Edits to a nanobody modelled against a Sphingobacterium GIY-YIG protein

The target was a GIY-YIG domain-containing protein from Sphingobacterium, possibly a single domain of it. Its site comprised strand residues including Tyr6 and Glu17 to Cys21, helical residues between Arg27 and Phe39 and between Gln57 and Gln68, and loop residues including Tyr15, Lys41, Lys44 and Leu45. All structures and binding outcomes here were computed, not measured.

Target sequence: MKHSVYIITDSNRAYLEVGYCTDITNRLHEIKNSATILFGKATKLSNIVYIANFQTQNEAKQRQQELQQFTRMQRERIIRMKNPNWLNLVPLTSPIETKKVVVYA

Starting nanobody: QVQLVESGGGSVQAGGSLRLSCAASGSTLSTYLVGWYRQAPGKQRELVAAISFDGTTNYADFVKGRFTISRDNAKNTVYLQMNSLKPEDTAVYYCKAFALFTSSPDEKYSYWGQGTQVTVSS

Predicted complex (target, then binder):
């Protein structure tokens, strides 16, 4: 089982929120689906800009607690160290109907 | 662990107003998506209004113009101001919060309150 700690953000980088999950793709689908049900549109919090994976829950929990104590500037620094271009590290390709459309060149 | 407590329900005559509160403890609601739902006897629970972490709102068609959802992050509370109440608004009202993260694998990604009764008499 993979234990992931992530930082999720919006396109304007107004929010840098720390989260934990065991399946980042499924977690993003849950967030998207709840926002669609509640608001009829996609959530603004959709970009994973940091992710760290661990073999044990305790390791992930320790990292999550550490990052939750970080200031915004500290969170930005760890993001830039691994992801200097602020790319979305876990892009969703599923449409609203949940059909996956993958286009490879 | 997050707990949601609704309050502000009660009995009111048609045309009256109530303000429902959904107060959270155990975590802050600043990154939650929060919705108010209602369930009348013998009916399915239905969305009434929702508010996102950035203040964006959505309303069901049947309540547009009469209800207002709002958030006060300082009080860790989401409100539903209900005006011009009608007898068909009679229901148990629930708040639901959808968490963007958890502090353990045993925590749910979403939480329901226990509900507050709203009764509108003609």
């Amino acid at each position: 089982m993979k234990h992931s700690v992530y930082i999720i953000t919006d396109s304007n980088r107004a929010y840098l929120e720390v989260g934990y999950c065991t399946d980042i793709t499924n977690r993003l689908h849950e967030i998207k689906n709840s926002a669609t049900i509640l608001f009829g549109k996609a959530t603004k919090l959709s970009n994973i800009v940091y992710i760290a994976n661990f073999q044990t829950q305790n390791e992930a929990k320790q990292r999550q607690q550490e990052l939750q104590q970080f200031t915004r500037m500290q969170r930005e620094r760890i993001i830039r160290m691994k992801n200097p271009n602020w790319l979305n590290l876990v892009p969703l390709t599923s449409p609203i109907e949940t059909k996956k459309v993958v286009v490879y060149a | 662990q997050v707990q949601l407590v609704e309050s502000g329900g009660g009995s009111v005559q048609a045309g009256g107003s109530l303000r429902l509160s959904c107060a959270a403890s155990g975590s802050t609601l600043s990154t939650y998506l929060v919705g108010w739902y209602r369930q009348a006897p013998g009916k399915q629970r239905e969305l009434v209004a929702a508010i996102s972490f950035d203040g964006t709102t959505n309303y069901a068609d049947f309540v547009k113009g009469r209800f207002t959802i709002s958030r006060d992050n300082a009080k860790n509370t989401v409100y539903l101001q209900m005006n011009s109440l009608k007898p068909e608004d009679t229901a148990v009202y629930y708040c639901k919060a959808f968490a963007l993260f958890t502090s353990s694998p045993d925590e749910k990604y979403s939480y329901w309150g226990q509900g507050t009764q709203v009764t509108v008499s003609s």

Numbering is sequential along each chain, without an antibody scheme. Each candidate was compared with the parent sequence, the best design up to that point.

(1) T56Y changed CDR2 Thr56, which had no assignable contacts because the starting nanobody could not be docked with confidence. The candidate was a poorer predicted binder and was dropped. It too lacked a reliable pose, leaving the difference uncertain and unexplained.

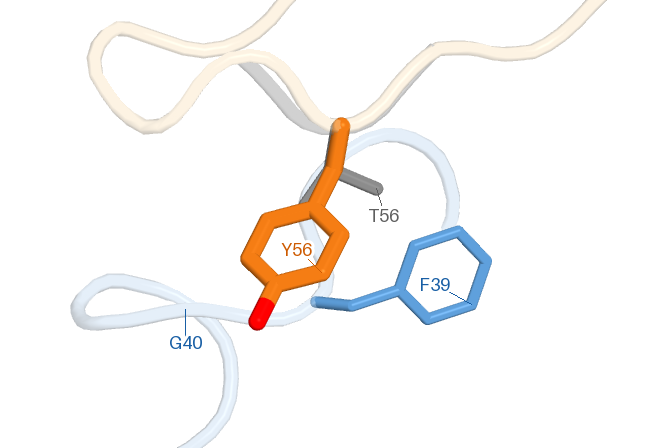
T56Y near target Phe39 and Gly40, with the old binder laid onto the new pose; close-ups show old side chains gray, new ones orange and target residues blue. The close-ups each come from a single predicted structure, whose polar contacts are dashed; the text counts only contacts that most of the models share.

(2) D54S in CDR2 and P105G in CDR3 replaced residues whose partners were likewise unknown. The pair was expected to reduce affinity and was not kept. Placement remained doubtful, so no contact could account for this.

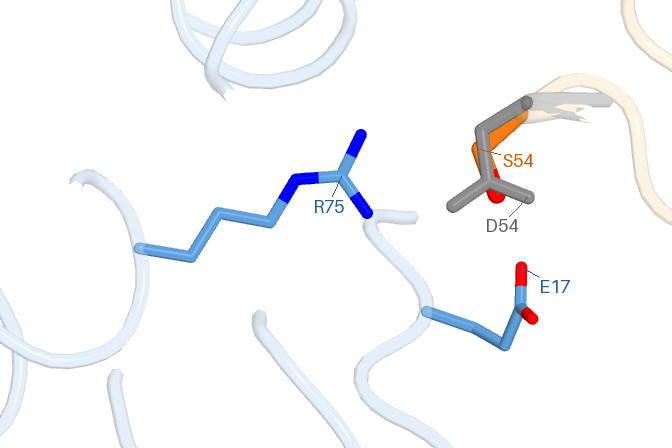
D54S with target Glu17 and Arg75, the old binder laid onto the new pose.

(3) T56D in CDR2 and F98I in CDR3 were also made on the unplaced starting nanobody. This candidate was a far better predicted binder and became the parent sequence. Asp56 formed a salt bridge with target Lys41, while Ile98 lay against target Ser34 and Leu38. Charge pairing and a compact hydrophobe beside the helix may both have helped, but neither edit was tested alone.

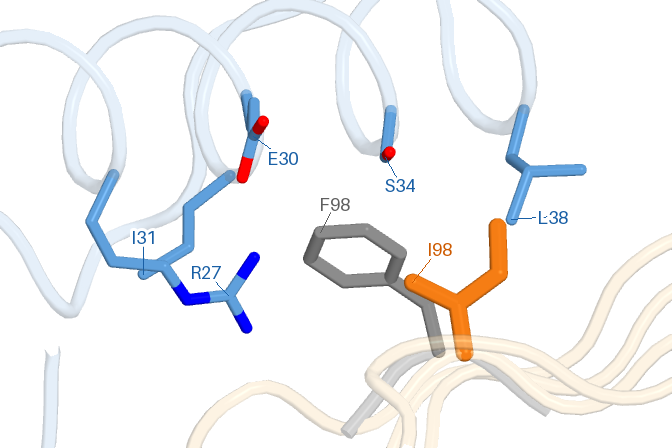
F98I with target Ile31, Ser34 and Leu38.

(4) L33G removed a CDR1 side chain resting on target Ala35, Leu38 and Phe39, and L100I altered a CDR3 residue whose backbone hydrogen-bonded to target Arg27. Predicted affinity was essentially unchanged, and the parent sequence stood. The pose shifted: Gly33 only grazed target Ile37, while Ile100 kept the bond and met target Ile31, Leu38, Phe39 and Leu45. New hydrophobic packing apparently offset what was lost.

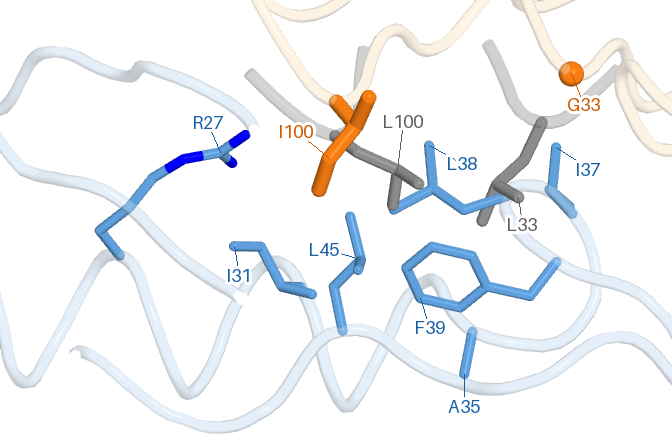
L100I and L33G with target Arg27, Ile31, Leu38, Phe39 and Leu45.

(5) T31F replaced a CDR1 threonine with no consistent partner, and S104H a CDR3 serine that brushed target Gln64. Together they were expected to enhance affinity greatly, and both were carried forward. Phe31 packed against target Tyr15, Glu17 and Leu45, whereas His104 made only glancing contacts. Binder Leu100 lost its bond to target Arg27, but binder Thr102 gained a backbone-to-backbone hydrogen bond with target Tyr20. The aromatic ring plausibly covered an unused patch, although its contribution was not isolated.

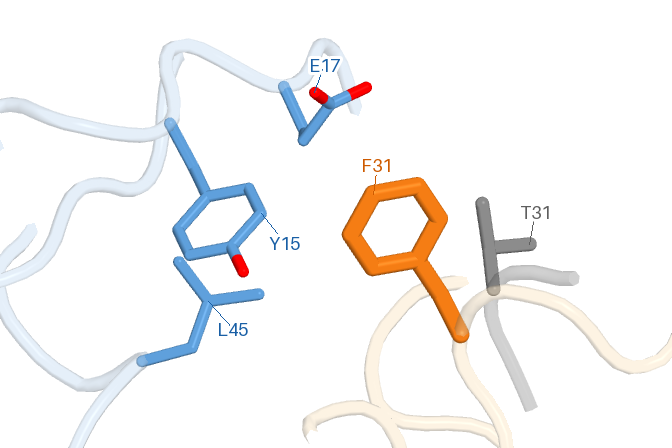
T31F with target Tyr15, Glu17 and Leu45.

(6) A50G and D56E altered CDR2, where Ala50 contacted target Leu38 and Phe39 and Asp56 paired with target Lys41. A poorer predicted binder resulted and was set aside. Glu56 preserved the salt bridge, but Gly50 scarcely reached either hydrophobic residue. The missing methyl group was a plausible cause, though the longer acid could also have mattered.

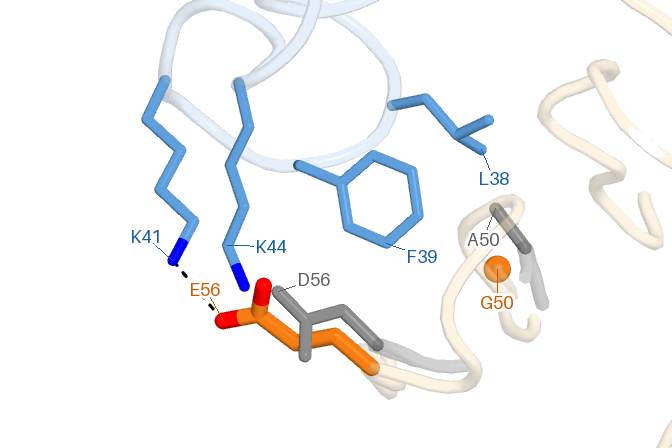
D56E and A50G with target Leu38, Phe39 and Lys41.

(7) A50F enlarged the same alanine, and N58Y replaced a CDR2 asparagine that hydrogen-bonded to the target's Leu38 backbone and leaned on its Phe39. These edits were expected to reduce affinity sharply and were discarded. No reliable pose remained. Two added rings may have crowded a closely fitted surface.

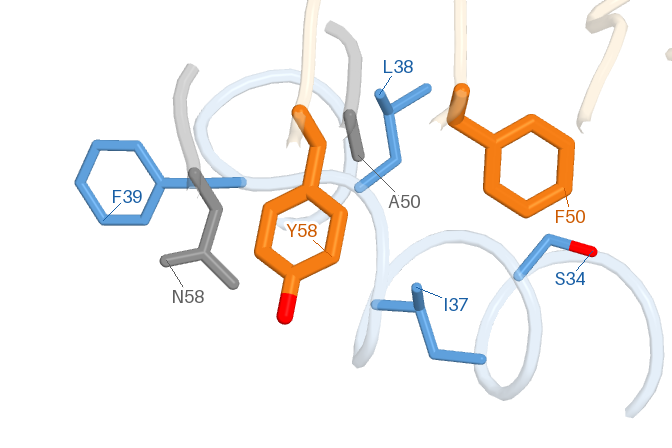
A50F and N58Y with target Ile37, Leu38 and Phe39.

(8) A99N changed a CDR3 alanine whose backbone hydrogen-bonded to target Arg27. The candidate was a much poorer predicted binder and was not retained. The bond survived, but binder Phe31 lost target Tyr15 and Leu45, and binder Leu33 traded target Ala35 for Ser34. The larger, polar side chain probably disturbed the seating of neighbouring CDR1.

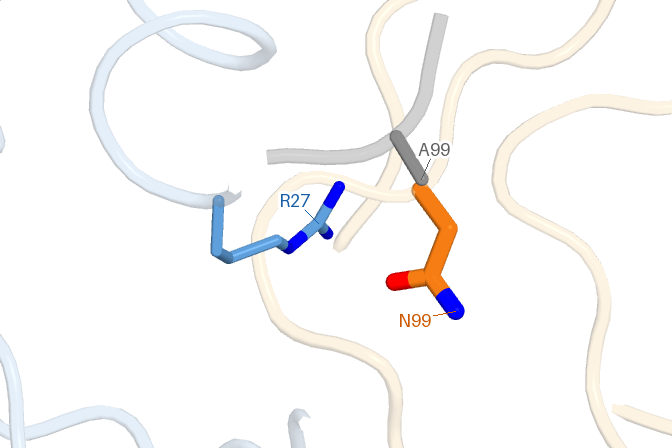
A99N with target Arg27.

(9) F31Y added a hydroxyl to the ring lying on target Tyr15, Glu17 and Leu45, alongside A99N at the position bonded to target Arg27. A large reduction in affinity was expected, so the parent sequence stayed. In a shifted pose, Tyr31 kept only Glu17 and Asn99 hardly reached Arg27. Because A99N alone was already costly, the hydroxyl's effect could not be judged.

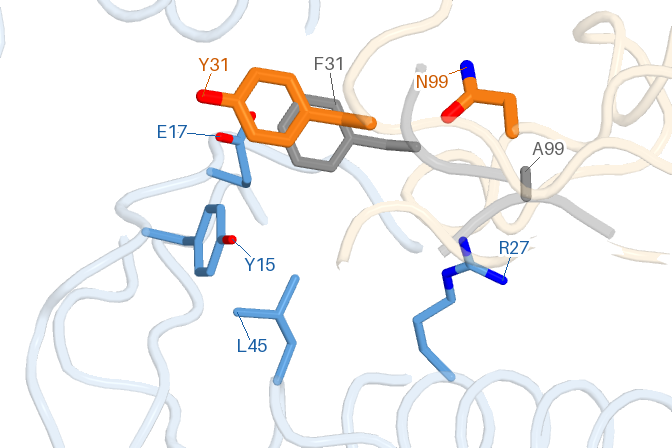
F31Y and A99N with target Tyr15, Glu17, Arg27 and Leu45.

(10) F53M and T57I changed CDR2, where Phe53 lay on target Tyr15, Lys44 and Leu45 and Thr57 skimmed target Phe39. The candidate was neither a better nor a poorer predicted binder and was not adopted. Met53 held Tyr15 and Leu45, and Ile57 stayed peripheral. Binder Asp54 exchanged its salt bridge with Lys44 for a hydrogen bond to that residue's backbone. Methionine's long, flexible chain seemed able to substitute for the ring.

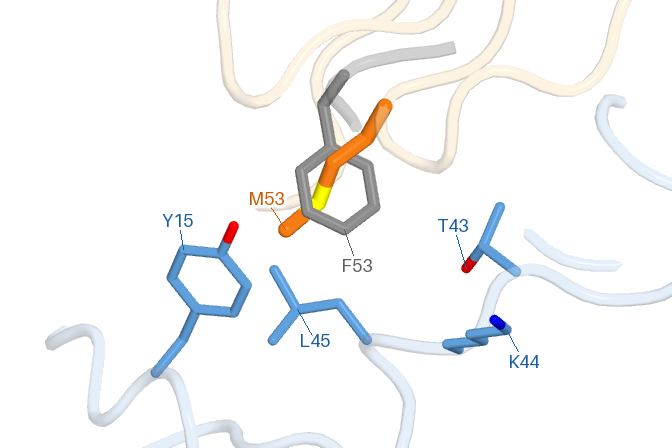
F53M with target Tyr15, Lys44 and Leu45.

(11) F101Y modified a CDR3 ring seated on target Tyr6, Glu17, Gly19 and Leu45. The edit was expected to reduce affinity and was left out. Tyr101 hydrogen-bonded to Glu17 and reached target Val18 but lost Leu45. The new bond perhaps failed to repay the lost packing and the cost of stripping water from a hydroxyl.

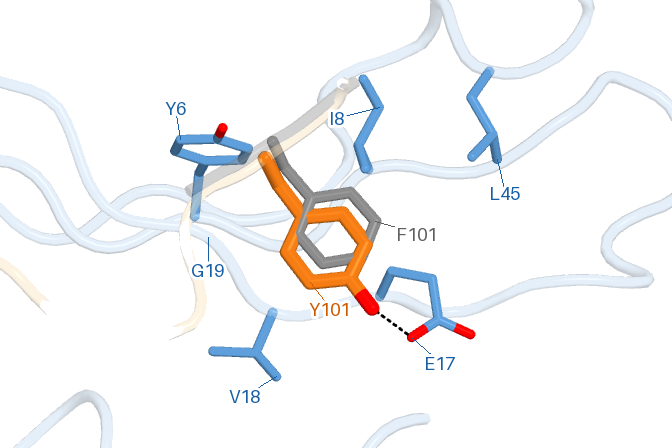
F101Y with target Tyr6, Glu17, Val18, Gly19 and Leu45.

(12) I51F enlarged a CDR2 residue in marginal contact with target Phe39, and Y109K replaced a CDR3 tyrosine resting against target Arg27. This gave a far poorer predicted binder, which was rejected. It could not be placed with confidence. Lysine might have been repelled by Arg27, or phenylalanine might have distorted CDR2.

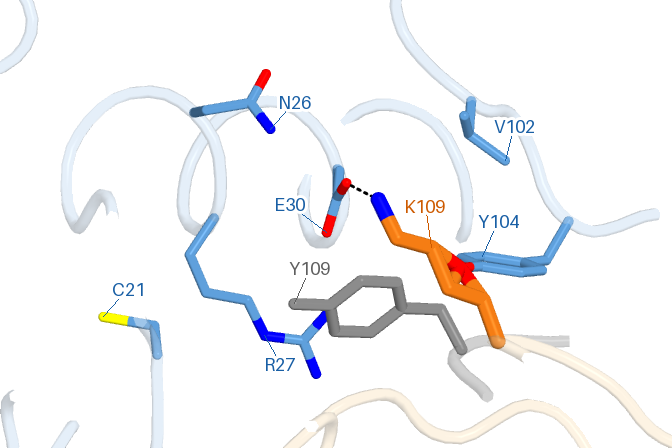
Y109K with target Cys21, Asn26, Arg27 and Glu30.

(13) T102V changed a CDR3 threonine that hydrogen-bonded to the target's Tyr20 backbone through both main chain and side chain. The candidate was a better predicted binder and became the parent sequence. Val102 kept only the main-chain bond, and binder Phe101 lost target Tyr6. These contacts did not explain the gain; valine's preference for an extended backbone may have steadied the strand-like pairing.

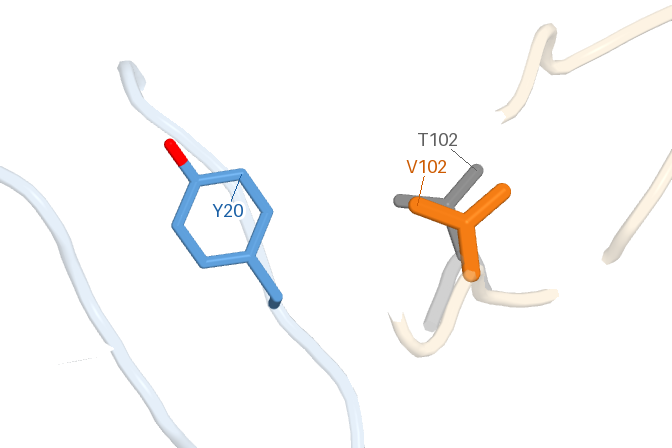
T102V with target Tyr20.

(14) D54I removed the CDR2 acid paired with target Lys44, and N58K replaced the asparagine contacting target Leu38 and Phe39. Affinity was expected to fall steeply, and neither edit was kept. The pose became unreliable. Losing a negative charge and adding a positive one near target Lys41 and Lys44 was probably unfavorable.

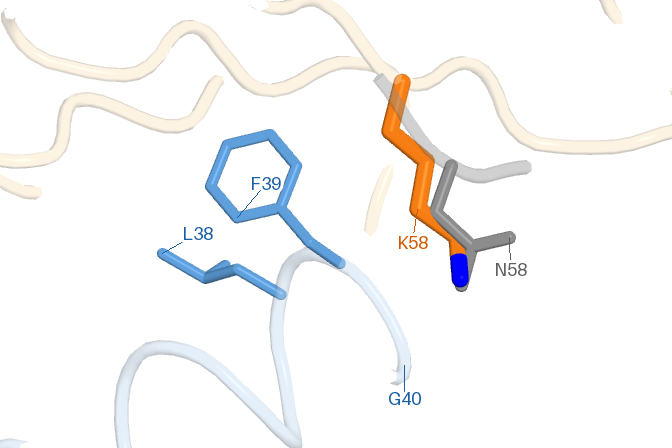
N58K with target Leu38, Phe39 and Gly40.

(15) F53L replaced the CDR2 ring spanning target Tyr15, Lys44 and Leu45. This single edit made a much poorer predicted binder and was abandoned. Leu53 retained only Leu45. Since methionine had kept Tyr15 in candidate 10 without an overall penalty, the position appeared to need enough reach to meet that tyrosine.

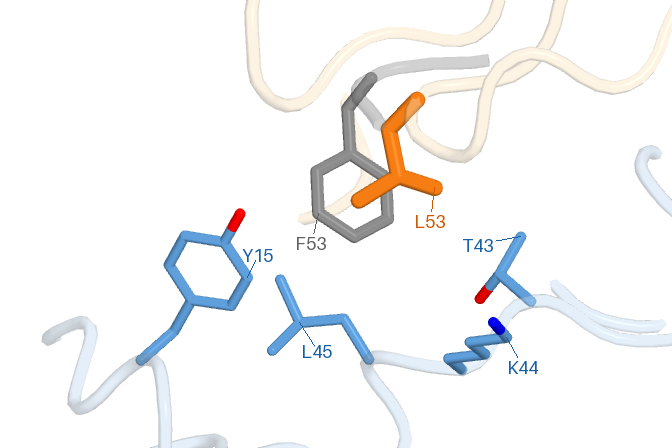
F53L with target Tyr15, Lys44 and Leu45.

(16) L100I and S103V altered CDR3, where Leu100 packed on target Leu45 and Ser103 lightly touched target Val18, Tyr20, Gln64 and Gln68. The pair was expected to reduce affinity substantially and was not carried forward. Ile100 barely met Leu45, although the Val103 backbone hydrogen-bonded to Gln64. Added branching near the backbone may have strained the loop, but L100I had been tolerated alongside L33G in candidate 4, so the cause remained unresolved.

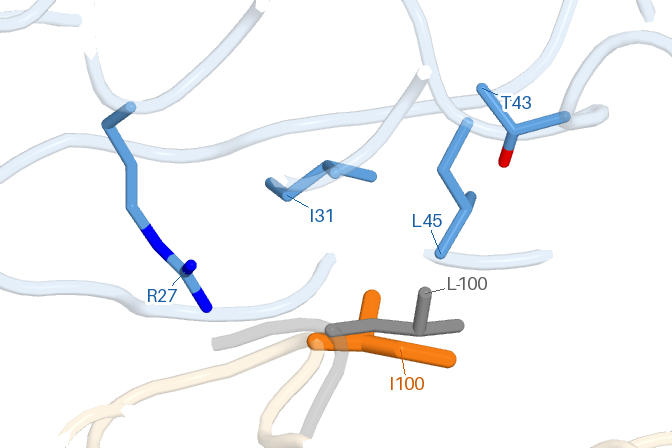
L100I with target Arg27, Ile31 and Leu45.

Candidate 13 was the best overall, carrying T31F, T56D, F98I, T102V and S104H. It was a far better predicted binder than the starting nanobody and had a confidently modelled interface.

Final sequence: QVQLVESGGGSVQAGGSLRLSCAASGSTLSFYLVGWYRQAPGKQRELVAAISFDGDTNYADFVKGRFTISRDNAKNTVYLQMNSLKPEDTAVYYCKAIALFVSHPDEKYSYWGQGTQVTVSS

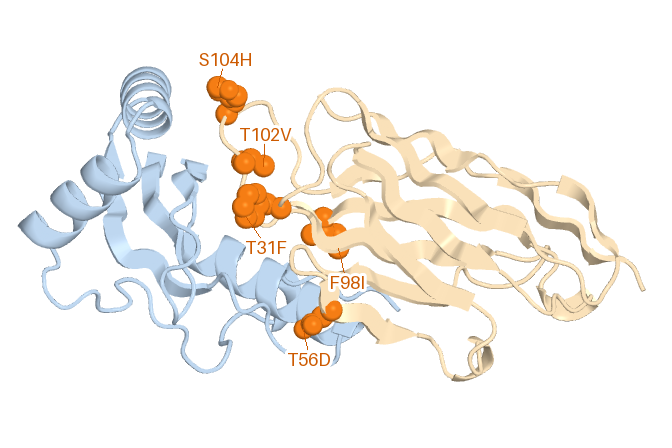
The final complex, with the target pale blue, the binder pale orange and side chains differing from the start as orange spheres.

The predictions favored hydrophobic cover of two target patches. Binder Phe31, Phe53, Leu100 and Phe101 gathered around target Leu45, with the first two also reaching Tyr15. Binder Leu33, Leu47 and a small Ala50 met the helix bearing Leu38 and Phe39, supported by Asn58 and Ile98. Acids at binder positions 54 and 56 complemented target Lys44 and Lys41. In CDR3, Ala99 and Val102 supplied backbone bonds to target Arg27 and Tyr20, while Tyr109 contacted both.

Single edits argued against leucine at binder position 53, asparagine at 99 and tyrosine at 101, and preferred valine to threonine at 102. Paired edits suggested, less firmly, avoiding glycine at 50, bulky rings at 50 and 58, and lysines near the target's basic residues.